Antibody substitutions against Cag_1992

The target was Cag_1992, a UPF0102 family protein from Chlorobium chlorochromatii. Its site consisted mostly of loops and neighbouring strands, and the binder was an antibody Fv.

Target sequence: MNPPNSTCELGRQGEALAATYLQNEGYQILERNYRFRHNEIDLIALDGSTLCFVEVKARLSNKAGSPLDAVTVAKQREIIRAAQAYLTFSGQECDCRFDVIGVNVHAMHEARISSFTIEHIKDAFWVEQ

Starting design: VH: QVQLVQSGAEVKKPGASVKVSCKASGYTFTYSDINWMRQAPGQGLEWMGWIGNLGDRTKYADKFQGRVTFTLDTSISTAYMELSRLRSDDTAVYYCARPKQFFAGALVYWGQGTLVTVSS VL: DVVMTQSPLSLPVTLGQPASISCRSSQSLLRPNGRNYLHWYLQKPGQSPQLLIYKVSNRASGVPDRFSGSGSGTDFTLKISRVEAEDVGVYYCMQKSDGVYTFGQGTKLEIK

The predicted pose of the binder on its target:
């Protein structure tokens, strides 16, 4: 089996690790890769009574920095638009927040992540009214 | 108009249980969680916990863990709070409340309160 | 566990004069998004609590502009520029973090 494209596969593996992390922390995963037009949310999860819209950033670098720094204002707007659509279509009225999860990859074996750390930034950005 | 209407006042003896209802209208009941608070006479507000919008998740404040149970009946849009092994210091007004989106956790809609009196 | 401490607990005020209520949290309420999740409630005599101000300084619908909120981190203030008879009641600050709600002890405002 040929190794997949490392950028695309890294992202998919990172999202799966983030979802597992959230489940281990007691979150209920509601959606993965939710799309509305050209806007996408990596994960939608319920933290008790709070609805979380989560952007996942997987990276191979040991570079310092917050994963929030990798989420541009344009990307934040895309996530917010998709979140508003999700809320409208689902009818959910519970409290909401926007999170960023960084998956820092330290090692890969045969195109699979074998060593990593998680940084979860709760309330990373806010909806503009 | 969002409304939360609670059941009427109750008088109980120590050791009994009480079950307070909170009937919702003006929104789809399964779209928001319900929080419970109480207020003893002359005292401040005290958070007791919440129940998630589908009734499958709960959180109880440590003080009430083991004595309080939250349930939902979604068919009649009603939340319940049951407090067991009542003591005289459980005499209080009990409130249900729910948040509103993008109010950063603020409890926006409140029931009218239910007085529970525990007396020997 | 976040502890919310209000002062004063009793606030007699002359009608038409300003009033100020302090709320201090044991932990910072500032989020990475730069906002503080601190709210104020008023409970008028015989009534349920009502939301007055959310996220420090945003007035809830129908709240007069004589009410204002300020602060950041651990120290927050509610101000009333000119107290009116209808402002009588108990004021509470409140926060939610990690699914847990915490109220201050309350400040009873009375007209002297």
């Amino acid at each position: 089996m040929n190794p997949p494209n490392s950028t695309c596969e890294l992202g998919r593996q990172g999202e799966a690790l983030a979802a597992t992390y959230l489940q281990n922390e007691g979150y209920q995963i509601l959606e993965r890769n939710y799309r509305f037009r050209h806007n996408e949310i990596d994960l939608i999860a319920l933290d008790g009574s709070t609805l979380c819209f989560v952007e996942v950033k997987a990276r191979l670098s040991n570079k310092a920095g917050s994963p929030l720094d990798a989420v541009t204002v344009a990307k934040q707007r895309e996530i917010i638009r998709a979140a508003q659509a999700y809320l409208t279509f689902s009818g959910q009225e519970c409290d909401c927040r926007f999170d960023v999860i960084g998956v820092n990859v330290h090692a890969m074996h045969e195109a699979r992540i074998s060593s990593f750390t998680i940084e979860h930034i709760k309330d990373a950005f806010w909806v503009e009214q | 108009q969002v409304q939360l209407v609670q059941s009427g006042a109750e008088v109980k003896k120590p050791g009994a249980s009480v079950k307070v209802s909170c009937k919702a209208s003006g929104y789809t009941f399964t779209y928001s969680d319900i929080n419970w608070m109480r207020q003893a006479p002359g005292q401040g507000l005290e958070w007791m916990g919440w129940i998630g919008n589908l009734g499958d998740r709960t959180k109880y404040a440590d003080k009430f863990q083991g004595r309080v149970t939250f349930t939902l009946d979604t068919s009649i849009s009603t939340a319940y709070m049951e407090l067991s092994r009542l003591r005289s210091d459980d005499t209080a007004v009990y409130y249900c409340a729910r948040p509103k989106q993008f109010f950063a956790g603020a409890l926006v809609y409140w029931g009218q309160g239910t007085l529970v009196t525990v007396s020997s | 566990d976040v502890v919310m401490t209000q002062s004063p607990l009793s606030l007699p005020v002359t009608l038409g004069q300003p009033a100020s209520i302090s709320c201090r949290s044991s932990q910072s309420l500032l989020r990475p998004n730069g906002r503080n999740y601190l709210h104020w409630y008023l409970q008028k005599p015989g009534q349920s609590p009502q939301l007055l101000i959310y996220k420090v300084s945003n007035r809830a619908s129908g709240v007069p502009d004589r009410f204002s909120g300020s602060g950041s981190g651990t120290d927050f203030t509610l101000k009333i520029s000119r107290v009116e008879a209808e402002d009588v009641g108990v004021y509470y600050c409140m926060q939610k973090s990690d699914g847990v709600y915490t109220f201050g002890q309350g400040t009873k405002l009375e007209i002297k």

Every structure and binding outcome described here was computed rather than measured. Numbering runs sequentially along each chain, not by an antibody scheme. Antibody residues are labelled heavy or light, and unlabelled residues belong to the target. Each mutant was made from, and compared with, the working design, meaning the best one so far.

1. With heavy W50Y/A104E, predicted binding suffered badly. Heavy W50 had rested against G48 and S49, and heavy A104 against W126, but the mutant could not be placed reliably on the target. A glutamate near the acidic D95 may have been repelled, or the smaller aromatic ring may have packed poorly; the effects could not be separated.

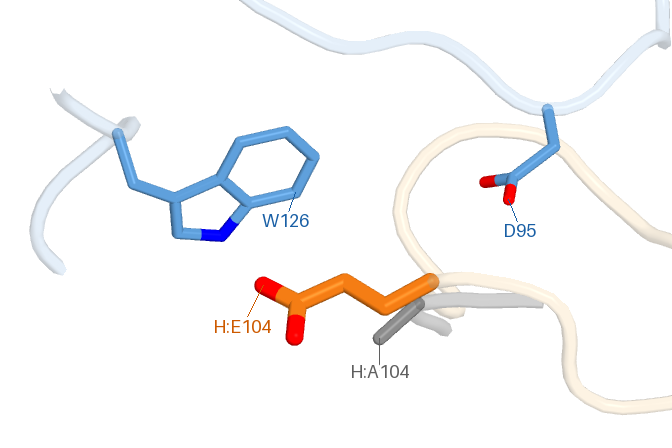
Heavy A104E near target D95 and W126, with the old side chain gray, the new one orange and target residues blue. Dashes in these pictures mark polar contacts in a single prediction; the text follows the consensus of the predictions, so the two can differ.

2. Honestly, the light N33S/G99N mutant looked like an improvement in the predictions. Light S33 kept the asparagine's backbone pairing with D123 and its packing against D123, F125 and W126, and added a hydrogen bond to D123. Light N99 bonded to both the backbone and side chain of D47, where glycine had made no lasting contact. Either small polar group could have helped by partnering an aspartate, and both were carried forward.

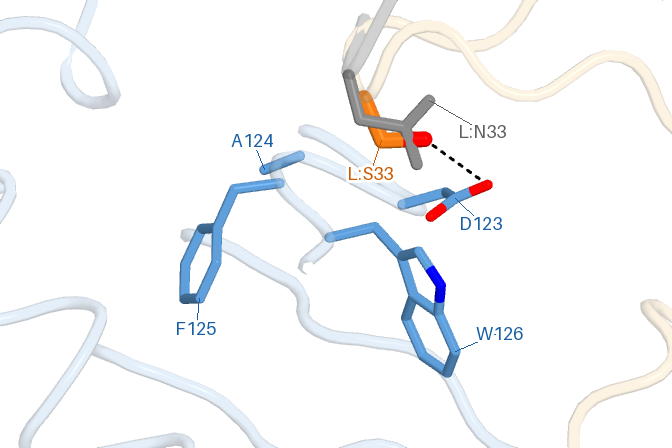
Light N33S beside target D123, A124, F125 and W126.

3. For the heavy A104S and light N58K mutant, computed binding was on par with that of the working design. Heavy A104 had come to bond through its backbone to D95, which the serine only grazed. Light K58 formed a salt bridge with E128 from a previously unengaged position. Gain and loss may have cancelled, and neither substitution was kept.

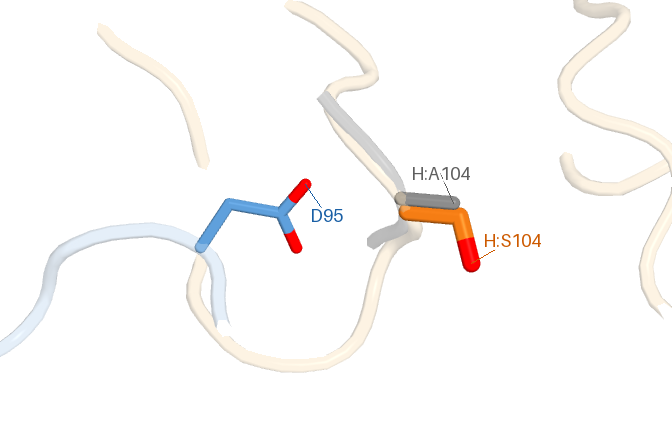
Heavy A104S beside target D95.

4. On the matter of heavy A104K, predicted binding was essentially unaffected. The lysine gave up the backbone bond to D95 but reached the C96 backbone, formed a salt bridge with D123 and lay against W126. Meanwhile heavy D33 lost S49 and heavy Y31 lost its pairing with C94, perhaps offsetting the attractive charge. Alanine stayed.

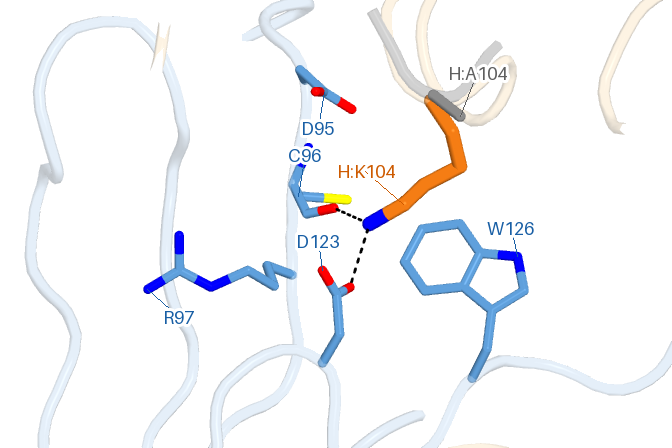
Heavy A104K among target D95, C96, R97, D123 and W126.

5. The mutant combining heavy Y31K/D33T/D56N with light P32S looked like a step backward in the model. Heavy K31 preserved the backbone pairing with E93 and C94, but heavy T33 lost the hydrogen bond to S49, and heavy N56 lost a faint contact with Q28. Light S32 touched A124 alone, whereas the proline ring had also covered I121 and D123. These losses could explain the decline, and the set was dropped.

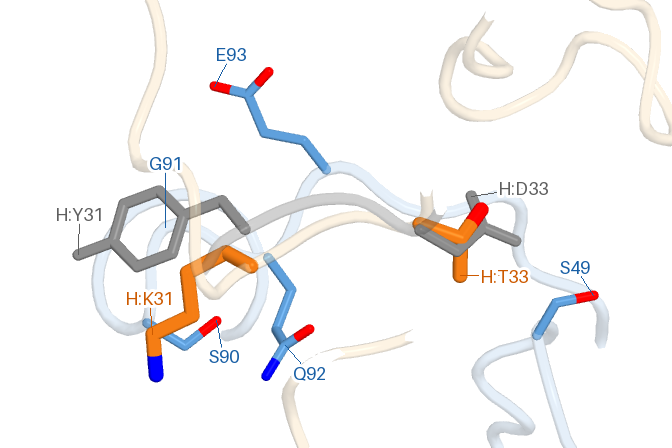
Heavy Y31K/D33T with target S49 and S90 through E93.

6. For light R31Y/K96Q, predicted binding was far weaker than that of the working design. Light Y31 still lay against D123, but light Q96 lost the lysine's hydrogen bond to T50, and heavy Y31 lost its hold on G91 and E93. Both substitutions removed positive charge facing an acidic surface, a plausible cause that could not be pinned on either alone. Both were discarded.

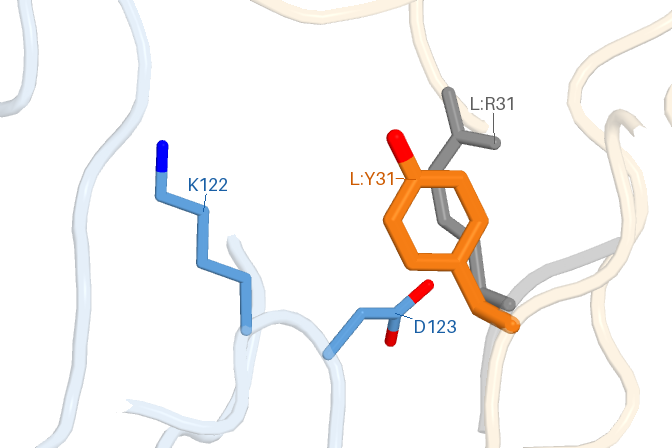
Light R31Y beside target K122 and D123.

7. With heavy Q101P/F103M/G105S and light P32S, modelled binding suffered. Heavy P101 still touched E93 but lacked the amide that had bonded to the Q92 and C94 backbones, and light S32 again lost packing against I121 and D123. Heavy M103, like the phenylalanine, hardly met the target. Heavy S105 added a hydrogen bond to D95, apparently too little to compensate, and nothing was kept.

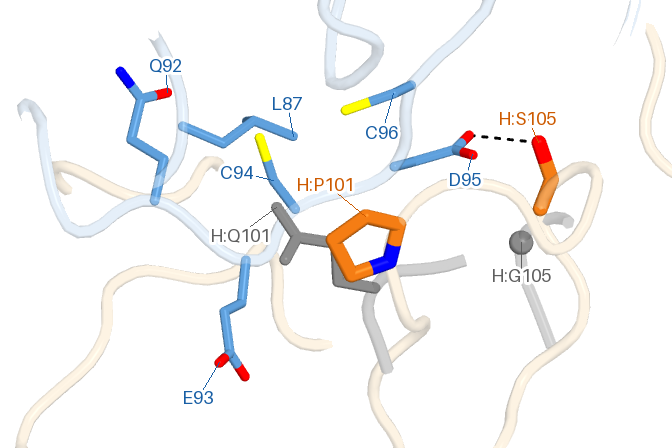
Heavy Q101P/G105S with target L87 and Q92 through C96.

8. Honestly, heavy Y31K alone looked like a slight improvement in predicted binding. Lysine retained the tyrosine's packing on G91 and E93 and its backbone pairing with E93 and C94, while adding contact with Q92 and a hydrogen bond to the S90 backbone. A flexible, positive side chain probably suited this loop's carbonyls and glutamate. It joined the working design, which suggested that mutant 5 had been held back by its other substitutions.

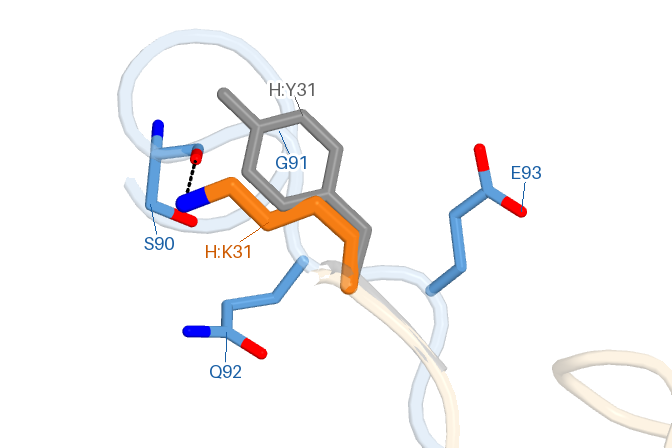
Heavy Y31K beside target S90, G91, Q92 and E93.

9. For heavy W50T/Q101S with light R35I/Y37H, computed binding was far weaker than the working design's, and no dependable complex emerged. Heavy W50 had covered G48, and heavy Q101 had bonded to the Q92 and C94 backbones. Light R35 had engaged C96, D123 and W126, and light Y37 had bonded to D123. Shrinking all these side chains, and removing the arginine's salt bridge, probably withdrew too much support. The set was dropped.

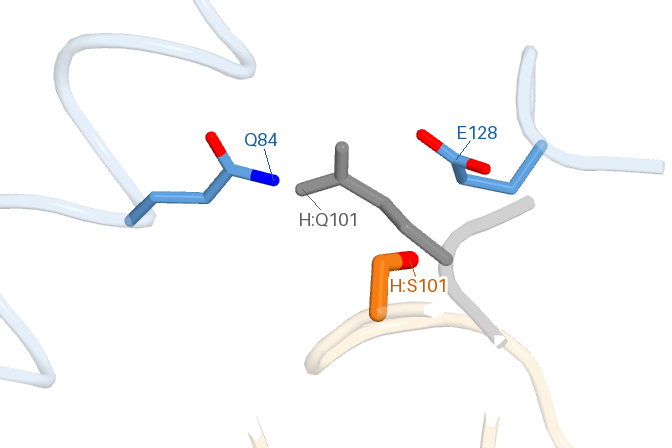
Heavy Q101S near target Q84 and E128, with the old binder laid onto the new pose.

10. On the matter of heavy G55N and light N58K, predicted binding barely moved. Neither glycine nor asparagine at heavy 55 held a steady contact, and light K58 merely brushed E128. Nearby, heavy N53 gained a bond to Q92 and heavy L54 met L46, without evident benefit. The substituted positions seemed peripheral, and the working design stood.

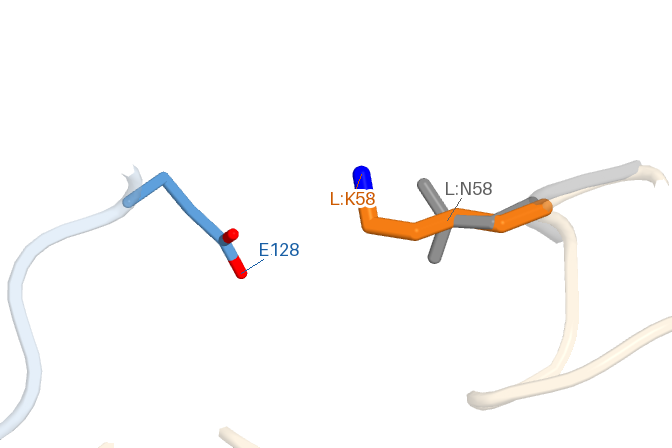
Light N58K near target E128.

11. Heavy A104S with light N58K, now on a design carrying heavy K31, looked like a step backward in the predictions. Heavy S104 kept the backbone bond to D95, and light K58 only skimmed Q129. Elsewhere heavy K31 lost packing on E93 and heavy Q101 lost C94, although light K96 gained a salt bridge with D95. The contacts did not clearly explain why this pair fared worse than in mutant 3. It was not kept.

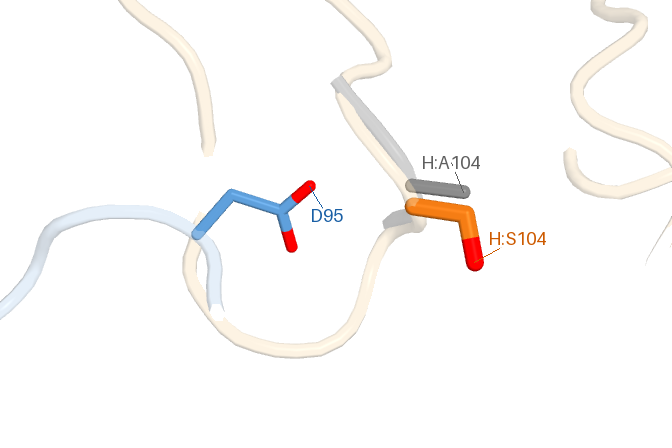
Heavy A104S next to target D95.

12. For heavy A104S alone, modelled binding was on par with that of the working design. The backbone bond to D95 faded to a marginal contact, while heavy R57 gained contacts with Q28 and L46 and heavy K31 lost its bond to S90. The added hydroxyl found no steady partner on the target, and alanine stayed.

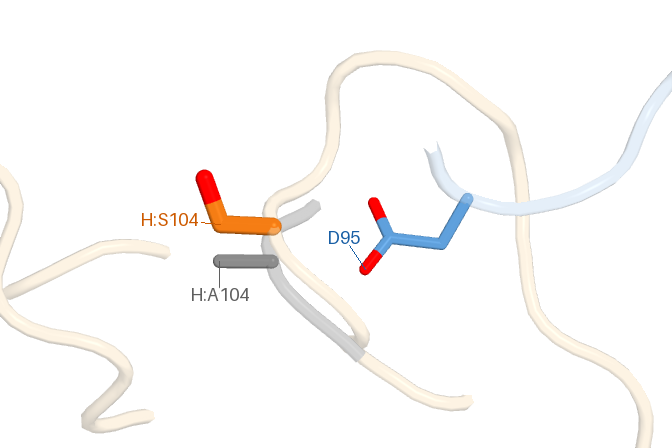
Heavy A104S and target D95.

13. With heavy G105Y, predicted binding suffered slightly. Tyrosine kept the glycine's backbone bond to D95, packed against T50 and D95, and hydrogen-bonded to T50. However, heavy F102 came away from C96 and W126, and light K96 sat close to the similarly charged R97. The bulky ring may have won its contacts by disturbing its neighbours, and glycine was retained.

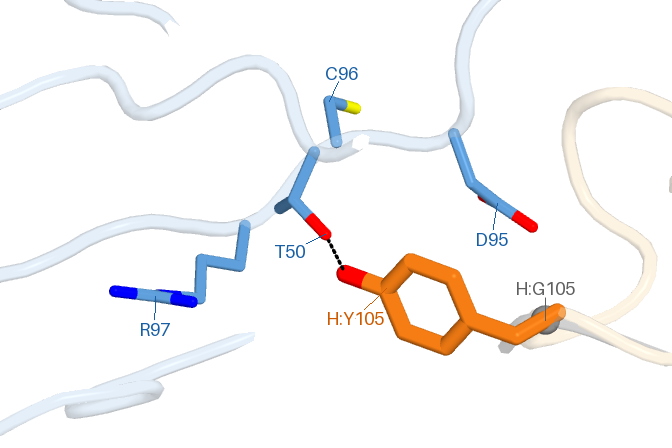
Heavy G105Y among target T50, D95, C96 and R97.

14. Honestly, the heavy R57Y mutant looked like a wash in the model. Arginine had bonded to the G48 backbone; tyrosine bonded to the G26 backbone instead and lay against both glycines. Either side chain could apparently satisfy the backbone groups here, and arginine stayed.

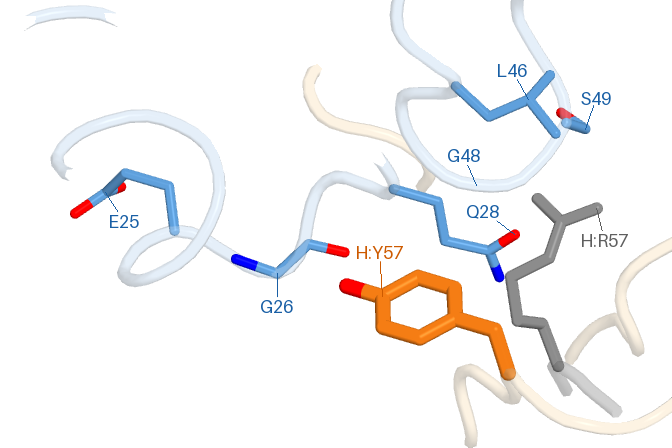
Heavy R57Y near target G26, Q28, L46 and G48.

15. For heavy G52N/Q101P with light Y37N/N58K, predicted binding was stronger than that of the working design. Heavy N52 bonded to Q28, where glycine had offered nothing. Heavy N53 also bonded to Q92, heavy L54 met L46, and heavy S32 bonded to the E93 backbone. In exchange, heavy P101 gave up the bonds to Q92 and C94, and light N37 lost the tyrosine's bond to D123; light K58 scarcely reached Q129. Closer engagement of the second heavy-chain binding loop may have outweighed the losses, though no substitution was tested alone. All were kept.

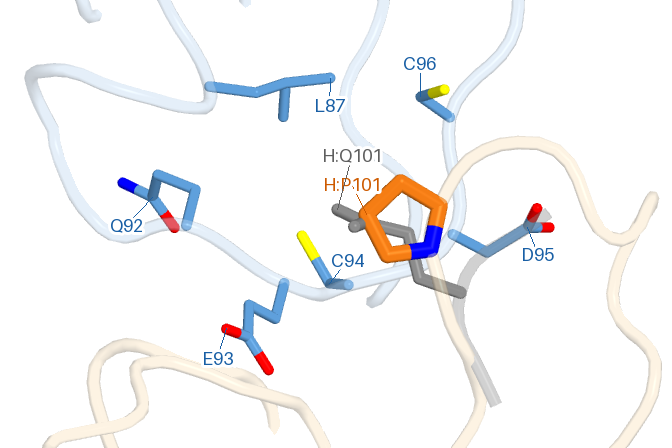
Heavy Q101P with target L87 and Q92 through C96.

Mutant 15 was the best design overall and was predicted to bind far better than the start. It carried heavy Y31K/G52N/Q101P and light N33S/Y37N/N58K/G99N.

Final design: VH: QVQLVQSGAEVKKPGASVKVSCKASGYTFTKSDINWMRQAPGQGLEWMGWINNLGDRTKYADKFQGRVTFTLDTSISTAYMELSRLRSDDTAVYYCARPKPFFAGALVYWGQGTLVTVSS VL: DVVMTQSPLSLPVTLGQPASISCRSSQSLLRPSGRNNLHWYLQKPGQSPQLLIYKVSKRASGVPDRFSGSGSGTDFTLKISRVEAEDVGVYYCMQKSDNVYTFGQGTKLEIK

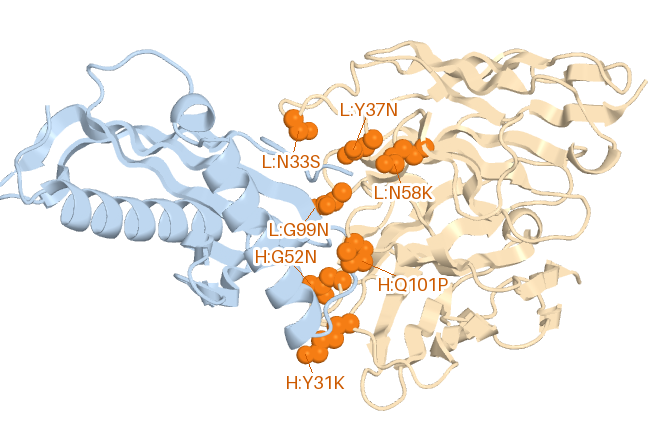
The whole final complex, with the target pale blue, the binder pale orange and side chains that differ from the start as orange spheres.

The predictions favored a binder that met this target's acidic loops with positive charge and hydrogen bonds. In the final model, light R31 and light R35 paired with D123, light K96 with D95, and heavy R98 with E93. Heavy 31 paired backbone to backbone with the loop around E93, and lysine there was the only substitution to help on its own, albeit slightly. Small polar residues were favored, within combinations, at light 33 facing D123, light 99 facing D47 and heavy 52 facing Q28. Nonpolar packing came from heavy F102 against L87, F98, W126 and V127, heavy W50 over G48 and S49, and light P32 against I121.

The predictions argued against bulk at heavy 105, and showed no benefit from replacing heavy A104. On the less certain evidence of combined substitutions, they also disfavored stripping the light chain's positive charges, shrinking heavy W50, replacing light P32 with serine, and placing an acid at heavy 104.